The target is a hydrogenase maturation protease from Gammaproteobacteria: MRVIGVGSPFGADRAGWLAIEHLQGCQLEDCELVKLDRPGSGLLNYLRDADQVVLIDALKSAGRAGEVSQISREALAQCHELTSSHGFGVSEALALADQLGELPPQVSLLGIHVGDDQNGPPSLDVVSLEQQLQILLTGK

The starting design is a 78-residue helical minibinder: MIEEIREVVRRYENGEMSDEEKRRAHRRLAEAMAGDPESRRVSIVGAPLAKLIREGALTNEDVYDILARLLRVLEAEQ

In silico complex, binder last:
Amino acid sequence: MRVIGVGSPFGADRAGWLAIEHLQGCQLEDCELVKLDRPGSGLLNYLRDADQVVLIDALKSAGRAGEVSQISREALAQCHELTSSHGFGVSEALALADQLGELPPQVSLLGIHVGDDQNGPPSLDVVSLEQQLQILLTGK
Amino acid sequence: MIEEIREVVRRYENGEMSDEEKRRAHRRLAEAMAGDPESRRVSIVGAPLAKLIREGALTNEDVYDILARLLRVLEAEQ
Repeated sequence: MRVIGVGSPFGADRAGWLAIEHLQGCQLEDCELVKLDRPGSGLLNYLRDADQVVLIDALKSAGRAGEVSQISREALAQCHELTSSHGFGVSEALALADQLGELPPQVSLLGIHVGDDQNGPPSLDVVSLEQQLQILLTGK
Repeated sequence: MIEEIREVVRRYENGEMSDEEKRRAHRRLAEAMAGDPESRRVSIVGAPLAKLIREGALTNEDVYDILARLLRVLEAEQ
């Protein structure tokens, strides 16, 4: 399984990187952990040649700050506030990989809710993160 | 549209374009791809490609790599 935290080294957009840093301390077996700061240049390459990919990124939403939710590709496509307006890049990368025949058999998106304070430090509910990853690891 | 994609890929590979010319050619091609009425695959690739180019999220080499990979898929479909 490859887990990719997409984000920025600064600000609230660092939440995806915090997730990777937390998981690095968990001593997970058979997990490749990756941090990316530019989804377009690197993300397509990290989608290739993997059986399961989990993408983790900050999610612009009214949810609880730091809460982790699984997001379907269909929901991502229907909610422009989550993807198109902030250079999220994940929806575009998934569409490109799909059309190139390079989309992994299993791909999942976990969103870390930013909440109402977008200028504050990044927030991550590690219990929520671990619960969502456990669901994906058991194939459900 | 496959012929336009093939020509841009060929010019890139042969070193026929400056960096400025590559950027212009890539943007123009991606916008044309996004509006392609005949191929759903071409239009679905073109839209995000054009957006990512406008945002400066892709280098010329990144765009070339995507276009070359798309061209291979299109040629295999005949």

The site centers on a target helix bearing E92, L96, Q99 and L100, with target S41, L44, R48 and E102 nearby. The binder meets it mainly with helices 3 and 4. All structures and effects on binding here are computed, not measured.

## Variant 1: positions 41 and 69

The edits are R to N at position 41 and R to I at position 69. Binder R41 hydrogen-bonds to target Q99, while binder R69 lies against target R48 and L100 and forms a salt bridge with E102.

The predicted effect on affinity is strongly detrimental, so the starting design remains the running best. The variant cannot be placed reliably on the target, leaving its contacts unknown. Losing both arginines' polar interactions is a plausible cause.

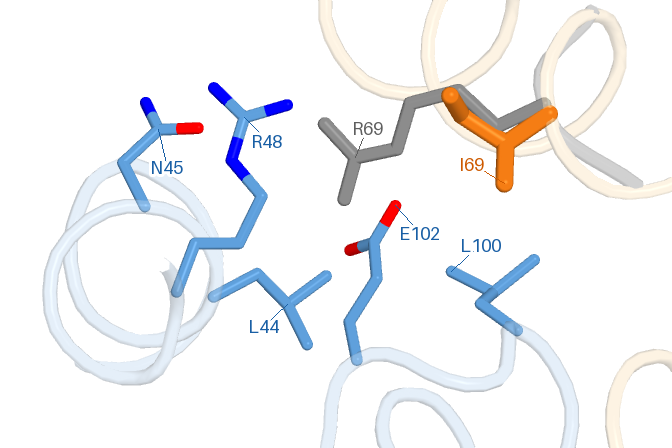
R to I at position 69, overlaid on the earlier pose near target L44, N45, R48, L100 and E102, with the old side chain gray, the new one orange and target residues blue. Here and below, any dashes link polar atoms that lie close in one sampled model; the text counts only contacts that most of the models share.

## Variant 2: position 48

The edit is P to I at position 48, in helix 3, where the proline rests against target E92 and L96.

This leaves a much stronger predicted binder, which becomes the running best. Isoleucine keeps both contacts and adds target A95. Binder L52, A57 and L58 gain contacts with target E92, G87 and F88 respectively, although binder I66 loses target L44. The larger hydrophobic side chain probably fills the space better, and removing a proline may also regularize the helix.

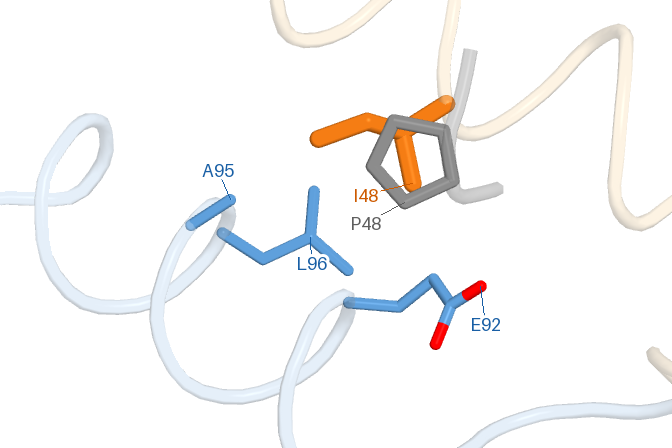
P to I at position 48, with target E92, A95 and L96.

## Variant 3: positions 47 and 62

This variant pairs A to S at position 47 with D to E at position 62. Binder A47, in helix 3, has no lasting target contact; D62, in helix 4, touches and hydrogen-bonds to target S41.

With both edits, affinity is expected to rise, and they join the running best. Binder S47 still has no steady partner, and E62 engages target S41 as the aspartate does. The contacts do not explain the gain, and neither edit can be credited alone.

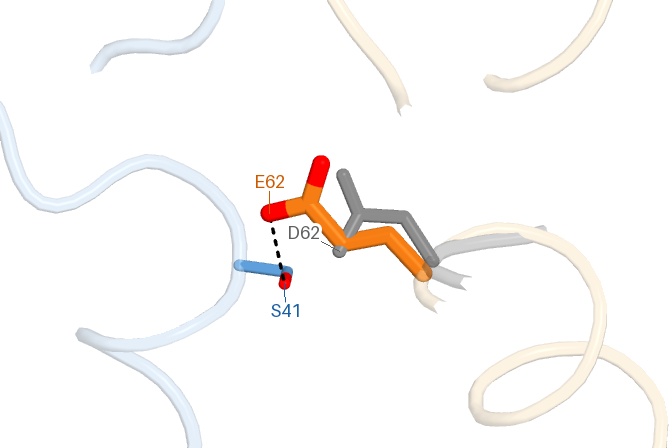
D to E at position 62, with target S41.

## Variant 4: positions 62 and 70

Helix 4 receives E to Y at position 62 and L to Y at position 70. The glutamate hydrogen-bonds to target S41, and the leucine sits against target L100.

Introducing the pair is predicted to lower binding sharply, so it is dropped. Binder Y62 bonds to the backbone of target S41 and reaches F88, while binder Y70 stays on target L100. Binder V45 loses target L96, though other contacts appear. Two bulky rings may disturb how the helices seat.

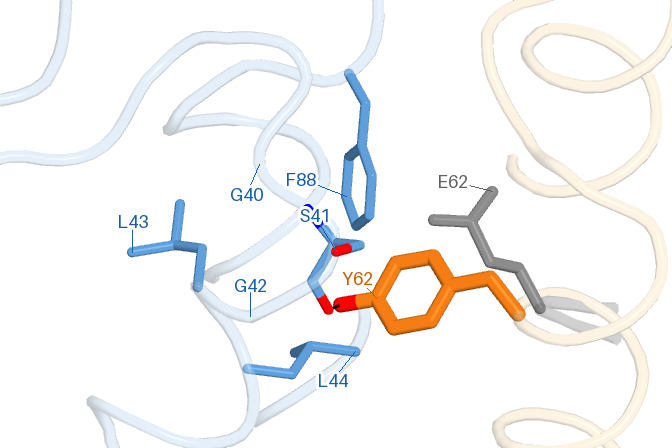
E to Y at position 62, with target G40 through L44 and F88.

## Variant 5: positions 38 and 40

The edits are E to G at position 38, in a loop, and R to P at position 40, in helix 3. Neither original residue consistently touches the target.

Computed affinity stands about level with that of the running best, and the edits are not kept. Binder P40 only grazes target Q99, and binder G38 has no steady contact. Proline is probably tolerated because it sits at the start of the helix.

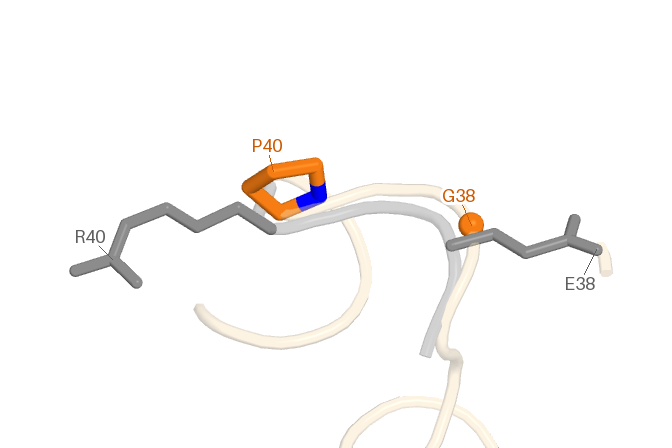
R to P at position 40 and E to G at position 38, with no target residue close enough to draw.

## Variant 6: position 39

The edit is S to N at position 39, a loop residue without a regular target partner.

No real effect on affinity is expected, and serine stays. Asparagine finds no partner either, which likely makes this polar swap harmless.

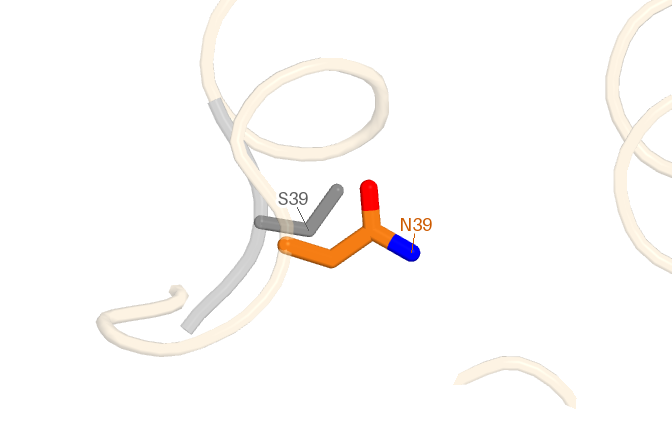
S to N at position 39, with no target residue in drawing range.

## Variant 7: position 26

Here the edit is H to F at position 26, in helix 2, where histidine makes no sustained target contact.

The result is an about equally good binder in the model, and it is not carried forward. The new ring also lies outside the interface, so its hydrophobicity presumably adds nothing.

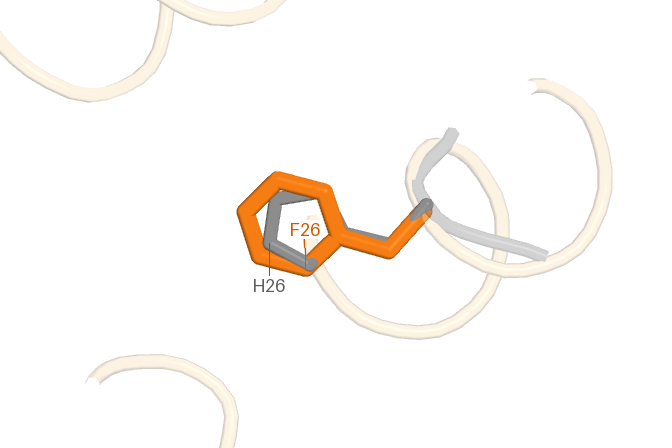
H to F at position 26, with no target residue near enough to show.

## Variant 8: positions 69 and 70

The edits are R to E at position 69 and L to R at position 70. In the running best, R69 hydrogen-bonds to target N45 and pairs with target E102, and both binder residues touch target L100.

Should the binder carry these edits, its predicted affinity falls steeply, so they are discarded. Binder E69 forms a salt bridge with target R48. Binder R70 forms one with target E102 but also approaches the positive target R48. That repulsion, or trading a leucine for a charge beside target L100, may outweigh the new pairings.

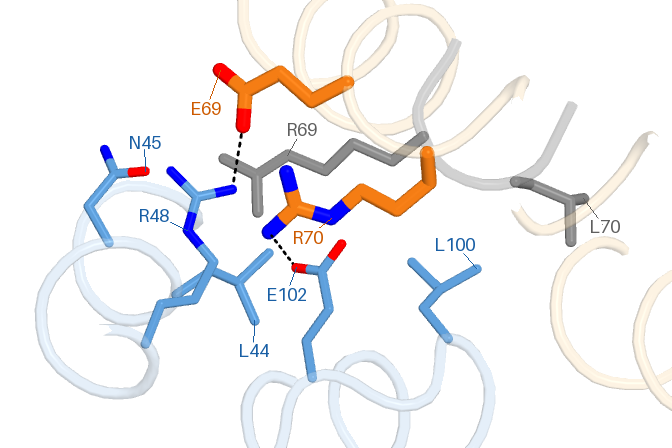
R to E at position 69 and L to R at position 70, with target L44, N45, R48, L100 and E102.

## Variant 9: positions 44 and 51

Helix 3 receives I to K at position 44 and K to R at position 51. Binder I44 leans on target Q99, and binder K51 forms a salt bridge with target E92.

Introducing both is expected to leave binding intact, and the running best is unchanged. Binder K44 still touches target Q99, while binder R51 keeps the bridge and adds target H80. Each replacement seems able to do its predecessor's job.

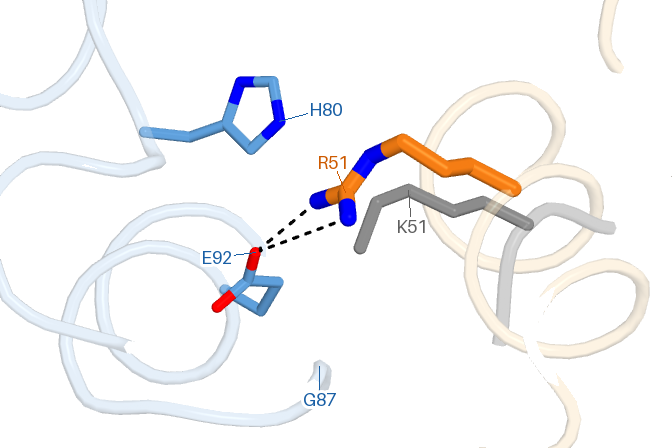
K to R at position 51, with target H80, G87 and E92.

## Variant 10: position 62

The edit is E to S at position 62, where glutamate both touches and hydrogen-bonds to target S41.

Modelled affinity stands roughly level with that of the running best, which keeps E62. Serine preserves the hydrogen bond with less packing, suggesting that neither length nor negative charge is essential here.

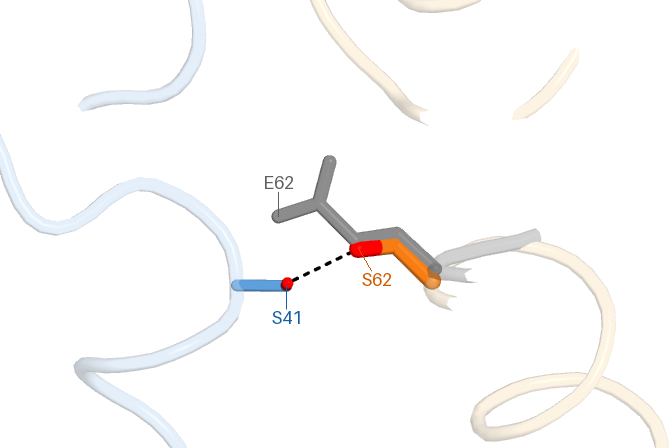
E to S at position 62, with target S41.

## Variant 11: positions 41 and 48

This variant combines R to M at position 41 with I to R at position 48. Binder R41 bonds to the backbone of target Q99, and binder I48 covers target E92, A95 and L96.

The computed effect on affinity is severely detrimental, and neither edit is kept. Methionine only brushes target Q99. The new arginine touches target L96 and pairs with E92, while binder K51 loses that bridge and binder V45 loses target L96 and Q99. A charge in this hydrophobic patch may disrupt packing, but the missing hydrogen bond could also contribute.

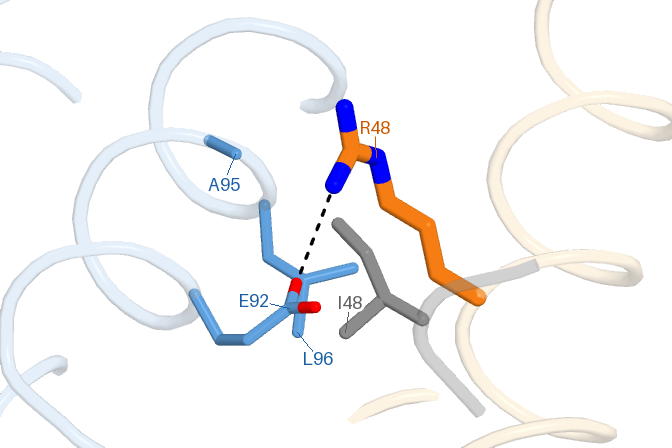
I to R at position 48, with target E92, A95 and L96.

## Variant 12: position 58

The edit is L to K at position 58, in the loop between helices 3 and 4, where leucine lies against target F88.

This leaves a far weaker predicted binder, so leucine stays. Lysine makes only glancing contact with target G40, S41 and F88. Binder L52 and A57 lose target E92 and G87, and binder E62 loses its hydrogen bond. The leucine probably anchors this whole region on the aromatic ring, a role that suits a charged side chain poorly.

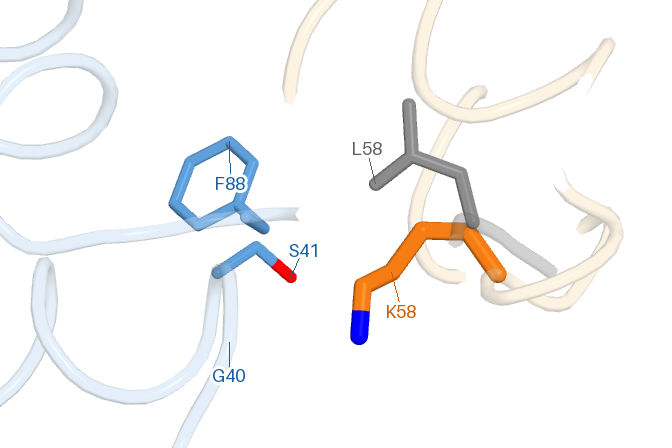
L to K at position 58, with target G40, S41 and F88.

## Variant 13: position 66

Helix 4 receives I to V at position 66, where isoleucine contacts target L96.

With valine, affinity is predicted to hold steady, and the edit is not adopted. The contact with target L96 survives, so the smaller side chain appears sufficient. Binder R69 gains target L44, while binder E62 loses its hydrogen bond to target S41.

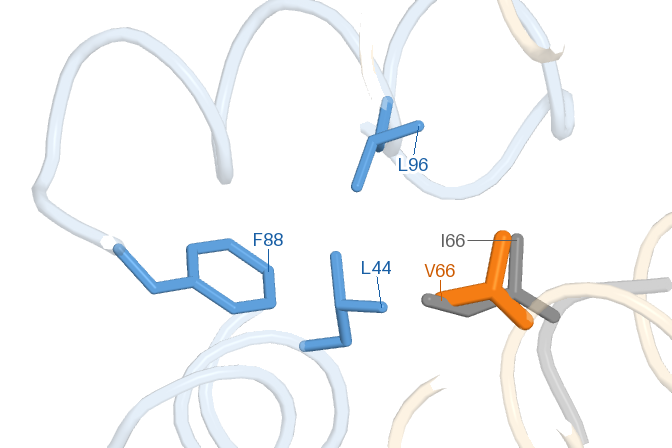
I to V at position 66, with target L44, F88 and L96.

## Variant 14: positions 44 and 48

The edits are I to V at position 44 and I to G at position 48. The first isoleucine touches target Q99, and the second touches target E92, A95 and L96.

Introducing them is expected to lower binding, so both isoleucines remain. Valine reaches target A95 and Q99, but glycine scarcely meets target F88 and L96. Neighboring contacts rearrange, with binder V45 shifting from target L96 and Q99 to L100. Glycine plausibly leaves a gap and loosens the helix, although its effect is not isolated.

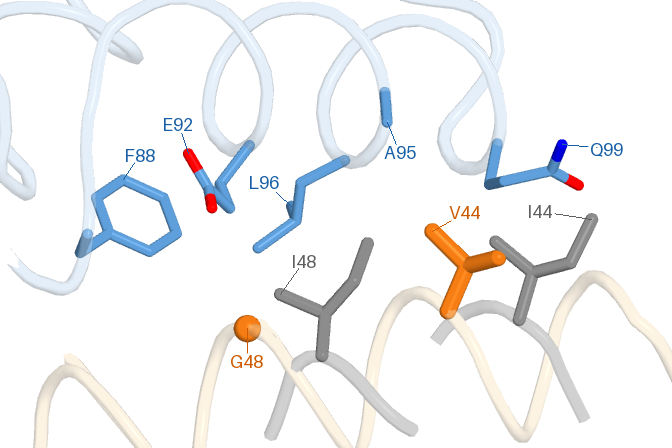
I to G at position 48 and I to V at position 44, with target F88, E92, A95, L96 and Q99.

## Variant 15: positions 41 and 69

This variant has R to H at position 41 and R to A at position 69. The first arginine engages target Q99, and the second engages target N45, L100 and E102.

Predicted affinity stands below that of the running best, which keeps its arginines. Histidine still hydrogen-bonds to target Q99, whereas alanine retains only target L100. The lost salt bridge and hydrogen bond at position 69 are a likely cost, but either edit could contribute.

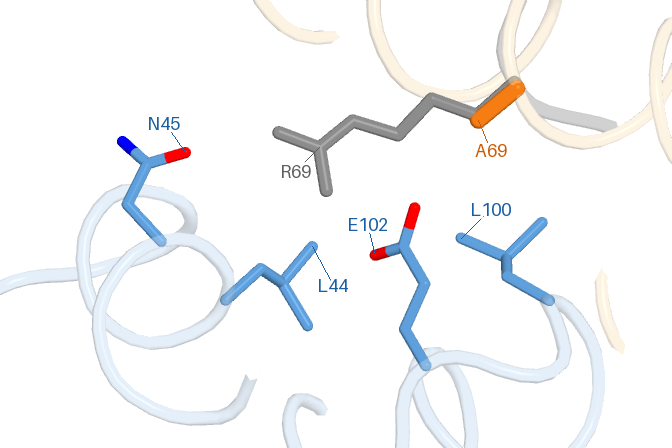
R to A at position 69, with target L44, N45, L100 and E102.

## Variant 16: position 52

The edit is L to Y at position 52, in helix 3, where leucine contacts target F88 and E92.

Essentially no effect on affinity is expected, and leucine is retained. Tyrosine keeps both contacts, adds target G87 and hydrogen-bonds to target E92. Meanwhile binder I48, K51 and A57 lose their interactions with target A95, E92 and G87 respectively, so gains and losses may cancel.

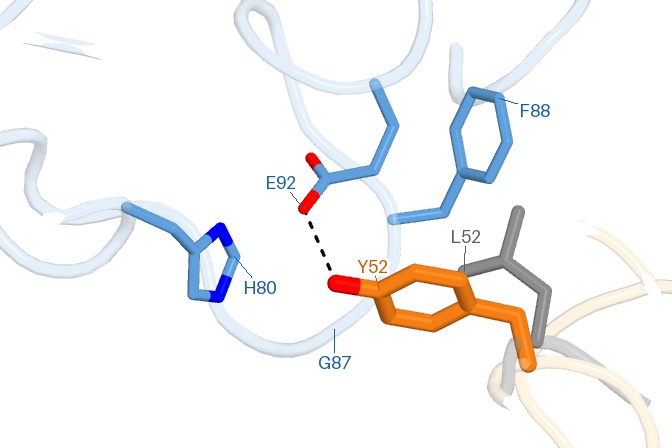
L to Y at position 52, with target H80, G87, F88 and E92.

## What the predictions favor

The overall best is variant 3, predicted to bind far better than the start. It carries A to S at position 47, P to I at position 48 and D to E at position 62: MIEEIREVVRRYENGEMSDEEKRRAHRRLAEAMAGDPESRRVSIVGSILAKLIREGALTNEEVYDILARLLRVLEAEQ

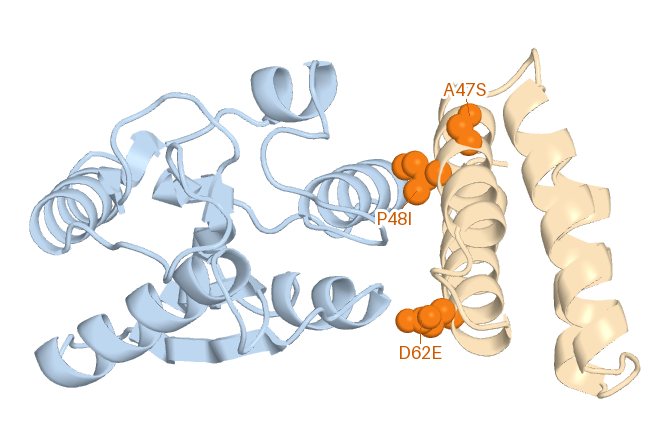
The final complex, with the target pale blue, the binder pale orange and side chains that differ from the start as orange spheres.

The predictions favor hydrophobic side chains over target F88, A95, L96 and L100. Single edits give the clearest evidence for isoleucine at binder position 48 and leucine at 58. Binder V45, L52, I66, L70 and V73 complete that surface, with tyrosine tolerated at 52 and valine at 66.

Around it, the favored design has polar contacts: binder R41 to target Q99, binder R69 to target N45 and E102, lysine or arginine at 51 facing target E92, and glutamate or serine at 62 facing target S41. The edits at binder positions 26 and 38 to 40 make little predicted difference.

The predictions argue against proline at binder position 48 and lysine at 58. With less certainty, because the edits come in pairs, they also disfavor glycine or arginine at 48, replacing the arginines at 41 and 69, tyrosines at both 62 and 70, and glutamate at 69 beside arginine at 70.